A nanobody against a HicB-like antitoxin

The site on this HicB-like antitoxin domain, from the Patescibacteria group, posed a problem of mixed chemistry. Aromatic and aliphatic side chains lay among acidic, basic and small polar ones, across a helix and neighbouring strands. A binder had to cover nonpolar surface without stranding the polar groups beside it. All structures and binding effects described here were predicted computationally and are not experimental observations.

Target sequence: MKRNVSLPVFIIKEQNYFVAYTPALDFAATGDSVESAKKSFSEAVNIFLDEIEEKGTLEEVLQEFGWQKINNTLKPPEVVSQTKETIKIPSFV

Starting nanobody sequence: QVQLQESGGGLVQAGGSLRLSCAASGSISSLNNMTWYRQAPGKQREWVATMFGDTPLGYASSVEGRFTLSRDNAKNTVYLQMNSLKPEDTAVYYCNLRDRRRDYWGQGTQVTVSS

Backbone model:
Amino acid sequence: MKRNVSLPVFIIKEQNYFVAYTPALDFAATGDSVESAKKSFSEAVNIFLDEIEEKGTLEEVLQEFGWQKINNTLKPPEVVSQTKETIKIPSFV
Amino acid sequence: QVQLQESGGGLVQAGGSLRLSCAASGSISSLNNMTWYRQAPGKQREWVATMFGDTPLGYASSVEGRFTLSRDNAKNTVYLQMNSLKPEDTAVYYCNLRDRRRDYWGQGTQVTVSS
Repeated sequence: MKRNVSLPVFIIKEQNYFVAYTPALDFAATGDSVESAKKSFSEAVNIFLDEIEEKGTLEEVLQEFGWQKINNTLKPPEVVSQTKETIKIPSFV
Repeated sequence: QVQLQESGGGLVQAGGSLRLSCAASGSISSLNNMTWYRQAPGKQREWVATMFGDTPLGYASSVEGRFTLSRDNAKNTVYLQMNSLKPEDTAVYYCNLRDRRRDYWGQGTQVTVSS
């Protein structure tokens, strides 16, 4: 039995293409638009989850990414904050 | 350490075909994102197509219908079949493999399509 789970997804522009990334699975997919990156992400995540379920390793793999089993339900790690932090990096001179 | 090697580039007349190969060596998971990019002189690198495991996820609109991804799992090799080539397809083609947080890049293979 499958159920819906919401994951945090970041869309990152790299050069002239887009990457959809989730920290919940350390997983990314690429496309030439925001929509195509999201579509590729959804298809790839579904393939990944189906594979680990078929192998009988779903719980083990998800718990490795910080998912928790609560009331016989696997819950993804919670994103509690998103901020921008100023850092110093080496300059190109 | 994963290493990628592209091959199959060359000079071809417009309307012709080429098949690029991206062979991976080293320790990688069976499910990964393998992506073809291309870069023409003076232009930014553009996304061409992505395969996840054995499944093509998508193609750039400029190549859809002409380019086809396939995979030989026994050889850890992904292929890009390029048909109906146009001069606009002239570029260095790079394969990229994303295994979780790590990106691996090949050296690139030149494709030149003459009119």

Both chains were numbered sequentially, without an antibody numbering scheme, and every mutation was in the binder. Initially, its CDR1 and CDR2 met the target helix and adjacent strand, its framework lay against the strands and loops, and its CDR3 reached target D26 and A28. Each mutant was built on the running best and compared with it.

The first mutant, L31K+T50D+F52V+R98E, was predicted to impair binding. Binder L31 had rested against target F48 and E51, and binder F52 against target F27, A44, I47 and F48, while T50 and R98 lay by the target's strands. The mutant could not be placed reliably. Shrinking the aromatic residue or introducing new charges could each have contributed, and the starting design was retained.

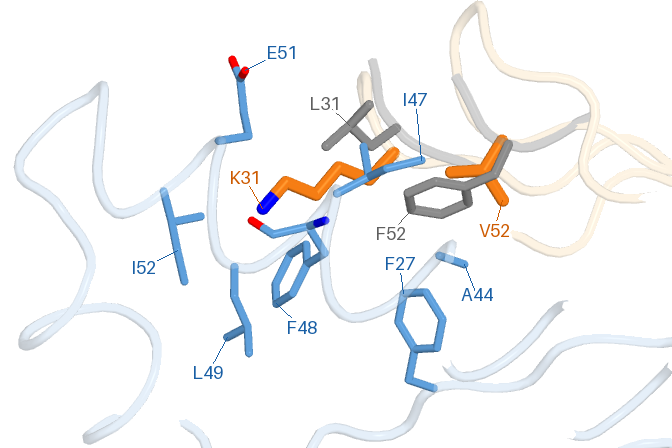
F52V and L31K, overlaid on the earlier pose near target F27, I47, F48 and E51, with old side chains gray, new ones orange and target residues blue. Here and below, any dashes link polar atoms that lie close in one sampled model; only those that persist from model to model count as bonds in the text.

S30D+N33M+G58N was predicted to improve binding and became the running best. In CDR1, M33 exchanged the asparagine's hydrogen bond to the target A28 backbone for packing against target F27, a suitable partner for a flexible nonpolar chain. Binder D30 only grazed target K55, and N58 in CDR2 came within reach of target S36 and S40. Elsewhere, binder R100 gained a salt bridge to target E64, and R98 loosened from target A28. The benefit could not be assigned to one mutation.

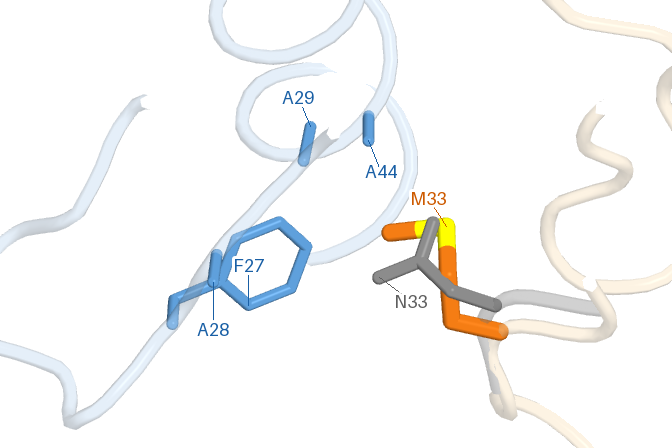
N33M beside target F27, A28, A29 and A44.

R98W, in CDR3, was predicted to be tolerated, with no clear gain, and was not kept. Both side chains made only marginal contact around target D26, so the large ring apparently found little to cover. The bridge from binder R100 to target E64 disappeared without evident cost.

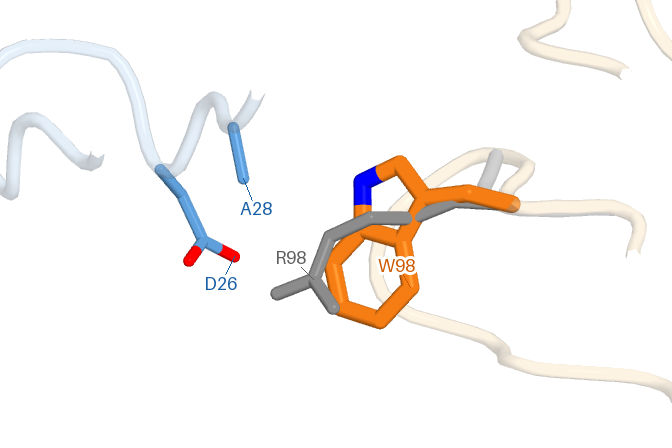
R98W near target D26 and A28.

L57G was predicted to impair binding severely and was discarded. This CDR2 leucine had lain against S40, E43 and A44 of the target helix, and no dependable pose remained without it. Glycine probably both removed that packing and loosened the loop.

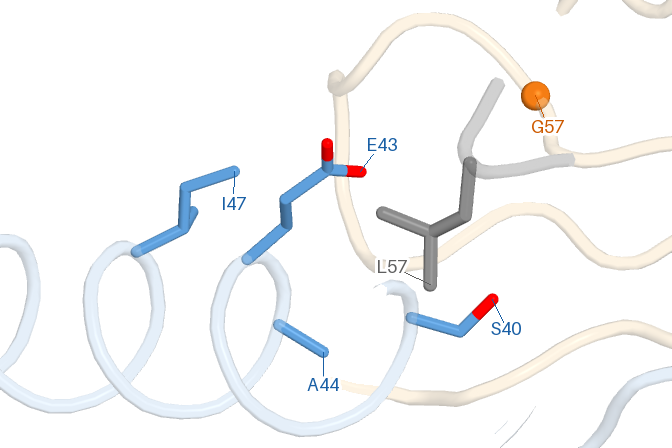
L57G facing target S40, E43, A44 and I47.

F52I+L57N+R101W was predicted to be highly damaging and was dropped. It replaced the ring on the target's nonpolar patch, put a polar amide against the helix and removed the charge that paired with target D26. The complex became uncertain, leaving these possible causes unresolved.

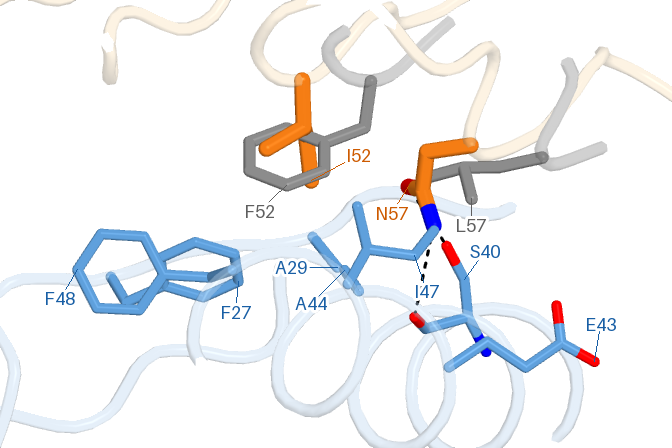
F52I and L57N near target F27, S40, A44, I47 and F48.

For P56S, the prediction was impaired binding, and the proline stayed. Binder P56 had no persistent target contact, so direct interactions did not explain why the mutant lacked a reliable pose. Its rigid ring may have shaped CDR2 for the neighbouring residues.

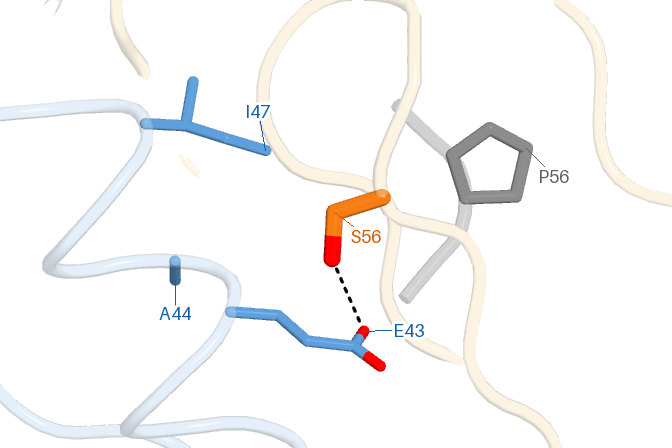
P56S with target E43, A44 and I47.

F52A+L57M+N58H was predicted to impair binding greatly and was rejected. Alanine removed the ring from the patch around target F27, methionine replaced a branched chain on the helix, and histidine added bulk near target S36 and S40. With no trustworthy pose, loss of the ring was a plausible but unproven cause.

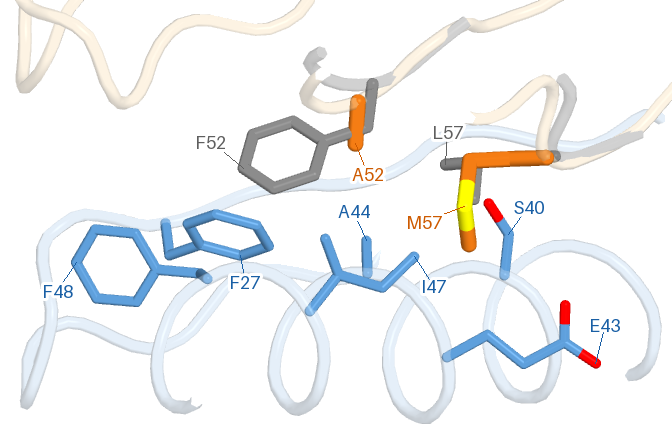
F52A and L57M near target F27, E43, A44, I47 and F48.

L57Y was predicted to be strongly damaging and was not adopted. The leucine's fit against target S40, E43 and A44 gave way to an uncertain pose. Together with the glycine mutant, this suggested a space that needed filling but could not accommodate a long, rigid ring.

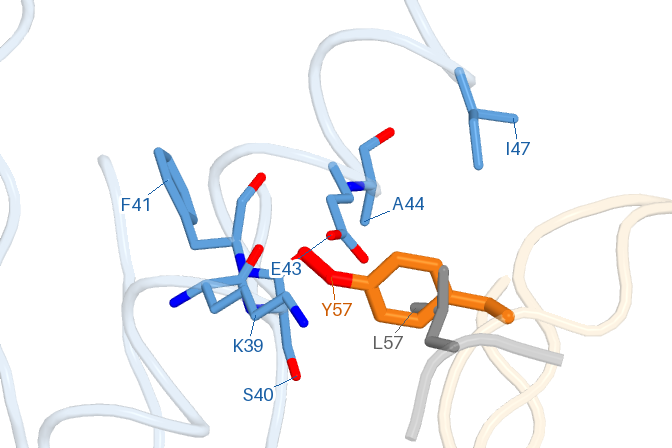
L57Y alongside target K39, S40, E43 and A44.

L57I was predicted to be advantageous and was carried forward. Isoleucine preserved the packing on target S40, E43 and A44, and its backbone gained a hydrogen bond to target K39. Binder N58 also began hydrogen bonding to the backbone of target S36. Because the two side chains have the same size, branching nearer the backbone probably seated the loop better.

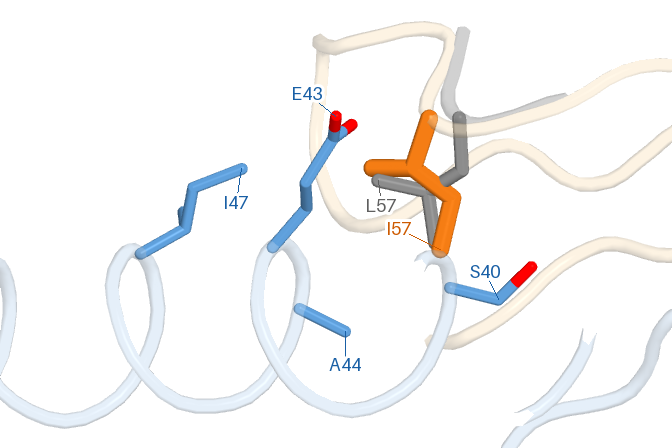
L57I against target S40, E43, A44 and I47.

L31I+R100G was predicted to improve binding, making it the new running best. Binder L31 had by then packed only against target E51, whereas I31 also reached target F48. G100 gave up the salt bridge to target E64 and made no lasting contact. That bridge thus seemed dispensable, although the effects of the two mutations were not separated.

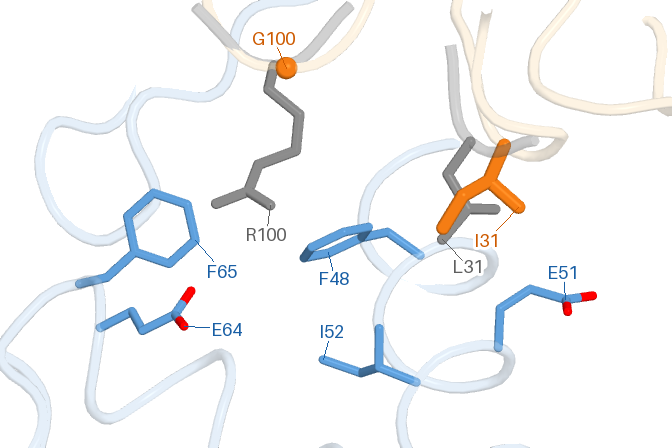
L31I and R100G with target F48, E51, I52, E64 and F65.

D30G+I31L+F52L+R98F was predicted to weaken binding markedly and was set aside. Binder L52 kept target A44 and I47 but lost F27 and F48, which binder L31 now touched in place of its predecessor's contact with E51. G30 lost a slight contact with target K55, F98 remained peripheral, and binder R101 lost its salt bridge to target D26. Leucine at 52 appeared too small to span the patch, though the other changes may have added to the penalty.

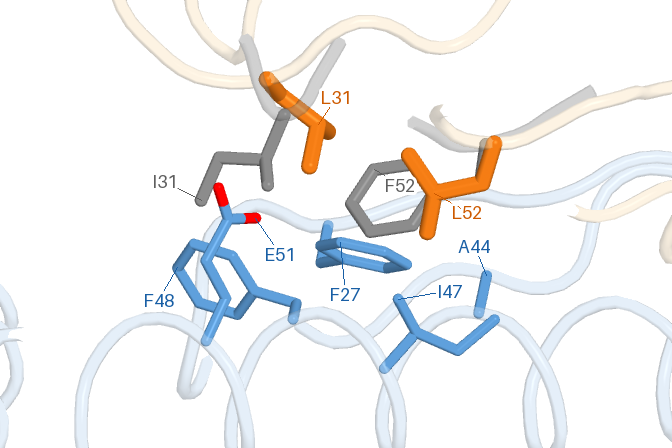
F52L and I31L near target F27, A44, I47, F48 and E51.

R102Q was predicted to be tolerated, leaving the running best unchanged. Neither side chain at this CDR3 position engaged the target steadily, consistent with its charge mattering little.

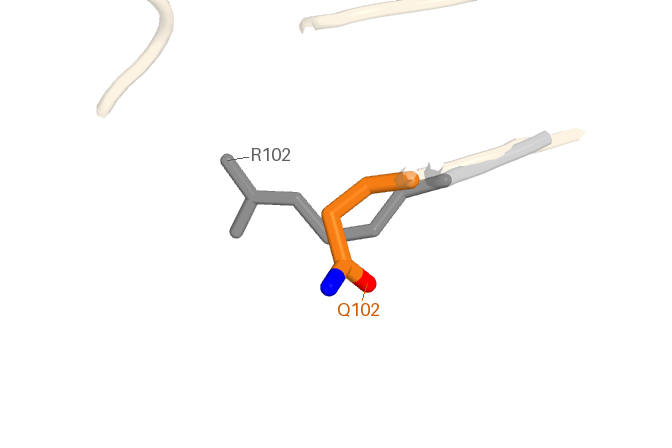
R102Q, with no target residue close enough to be drawn.

For F52W+T55I+N58Q+R98G, a large impairment of binding was predicted, and none of its mutations was kept. Binder T55 had packed on target I47, N58 had hydrogen bonded to target S36 and S40, and R98 had been marginal. The mutant could not be positioned with confidence. Enlarging three CDR2 residues together may have crowded an already close fit.

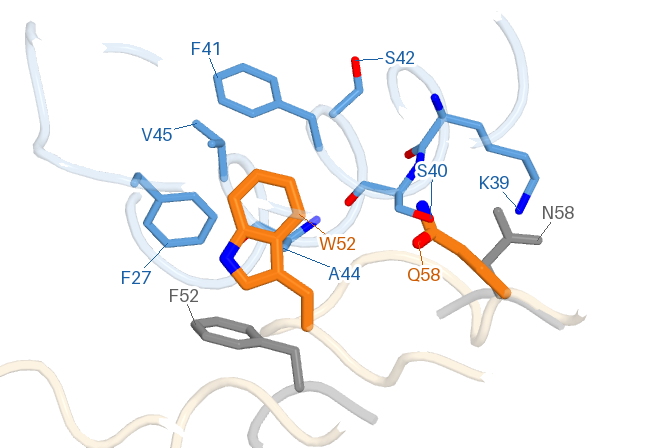
F52W and N58Q, overlaid on the earlier pose near target F27, K39, S40 and A44.

I31Y+G100R was predicted to be damaging and was not retained. Y31 kept the packing on target F48 and E51, extended it to I52 and hydrogen bonded to K55. Binder R100 only skimmed target D26 and F65, while binder N58 gained packing on target S40. The contacts did not explain the decline, a reminder that added contacts need not mean a better design.

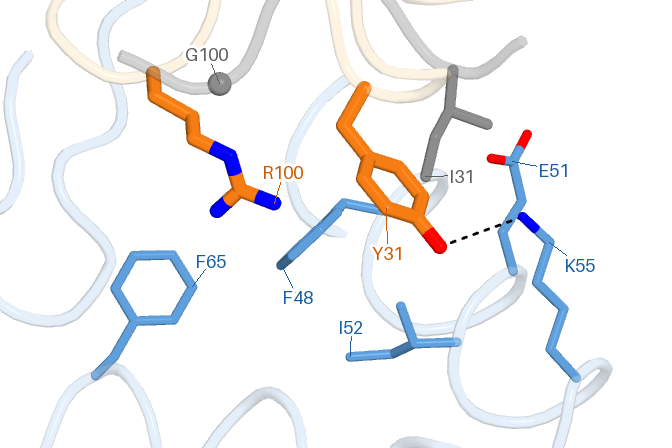
I31Y and G100R with target F48, E51, I52, K55 and F65.

I31Q+T50S+R98K+R102Q was predicted to improve binding and took over as the running best. Q31 still packed on target F48 and E51, and added hydrogen bonds to E51 and the F48 backbone. Its nonpolar stem and polar tip seemed suited to this mixed surface. Binder S50, K98 and Q102 made no steady contacts, which made Q31 the likeliest contributor, although it was not tested alone. The gain came despite binder I57 leaving target A44 and binder D30 approaching the like charge of target E51.

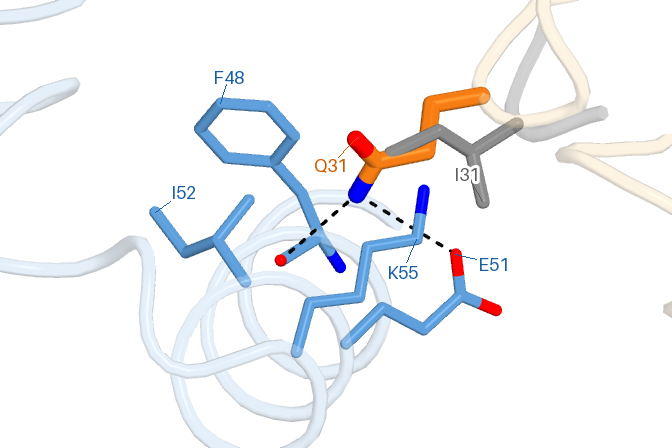
I31Q beside target F48, E51, I52 and K55.

D30Y+T55R+I57A was predicted to be severely damaging and was abandoned. It removed the salt bridge that binder D30 now made with target K55, placed a charge by nonpolar target I47 and shortened the side chain on target S40 and E43. No reliable pose emerged. The alanine was a likely contributor, given the earlier result with glycine.

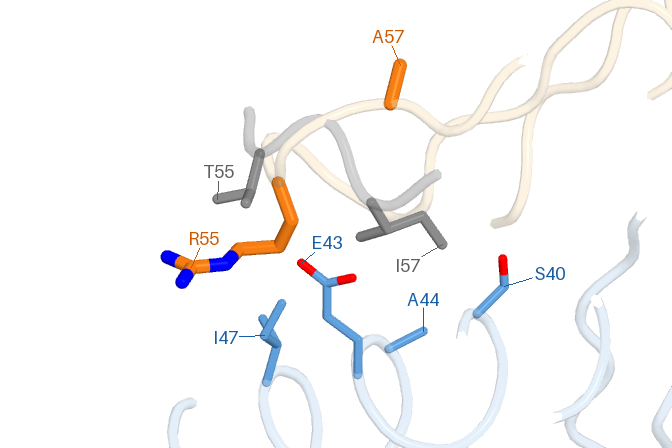
T55R and I57A near target S40, E43, A44 and I47.

N58D alone was predicted to impair binding sharply, so the asparagine was kept. Its hydrogen bonds to target S36 and S40 gave way to glancing contact. Unlike an amide, a carboxylate cannot donate a hydrogen bond to a backbone carbonyl, and it is costly to bury, which probably explained the loss. Binder Q31 also lost its hydrogen bonds. New contacts from binder Y37 to target T30 and from binder I57 to target A44 did not compensate.

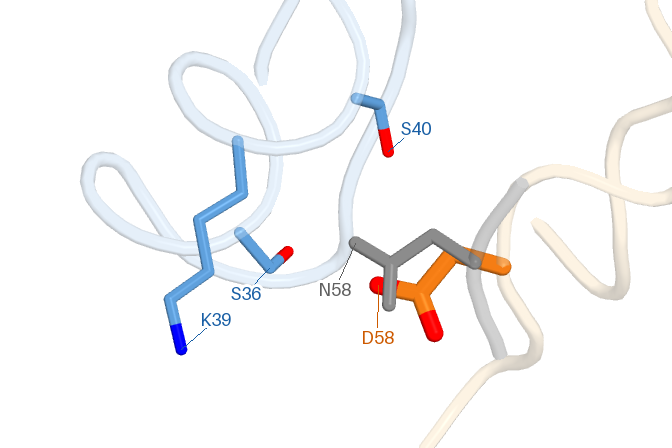
N58D facing target S36, K39 and S40.

T55A+I57L was predicted to impair binding and was not taken forward. Binder A55 scarcely reached target I47. L57 packed on target E43 and A44 but lost S40 and the backbone hydrogen bond to K39, while binder N58 lost its bonds to target S40 and the S36 backbone. This largely mirrored the L57I result, though the smaller residue at 55 may also have mattered.

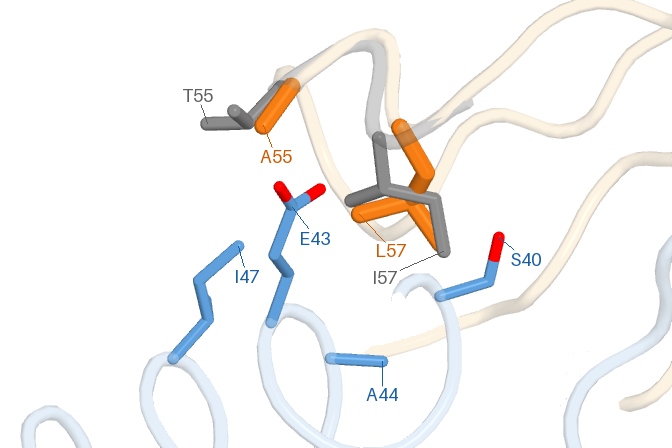
I57L and T55A against target S40, E43, A44 and I47.

The best design overall carried S30D+L31Q+N33M+T50S+L57I+G58N+R98K+R100G+R102Q. It was predicted to bind far better than the starting nanobody, with a confidently modelled interface.

Final sequence: QVQLQESGGGLVQAGGSLRLSCAASGSISDQNMMTWYRQAPGKQREWVASMFGDTPINYASSVEGRFTLSRDNAKNTVYLQMNSLKPEDTAVYYCNLKDGRQDYWGQGTQVTVSS

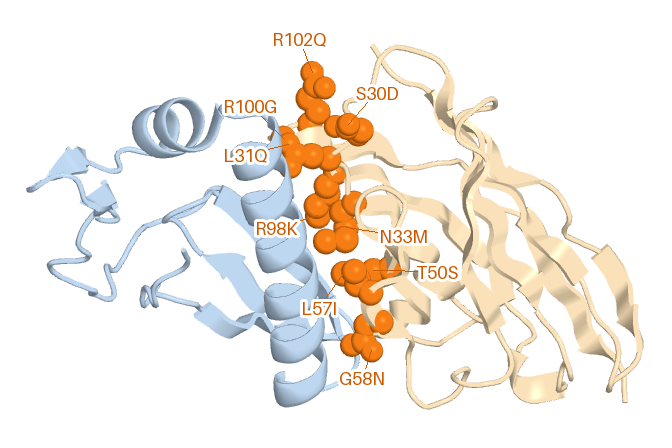
The final complex, with the target pale blue, the binder pale orange and side chains that differ from the start shown as orange spheres.

Overall, the predictions favored a closely fitted CDR2. Isoleucine at binder position 57 and asparagine at 58 had the most direct support, providing compact packing and hydrogen bonds along target S36 to E43. Phenylalanine at 52 spanned target F27, A44, I47 and F48, and every mutant replacing it fared worse, although all carried other mutations. Proline at 56 was preferred to serine, and threonine at 55 remained on target I47.

Around this core, the favored design placed methionine at 33 on target F27, glutamine at 31 by target F48 and E51, and aspartate at 30 and arginine at 101 opposite target K55 and D26. Binder Y37, R45, W47 and S61 supplied framework contacts around target Y17 and D32 but were never varied. Positions 98 and 102 accepted substitution, and the salt bridge from 100 appeared unnecessary. The predictions argued against glycine or a bulky aromatic at 57, a negative charge at 58, and giving up the phenylalanine at 52 or the proline at 56.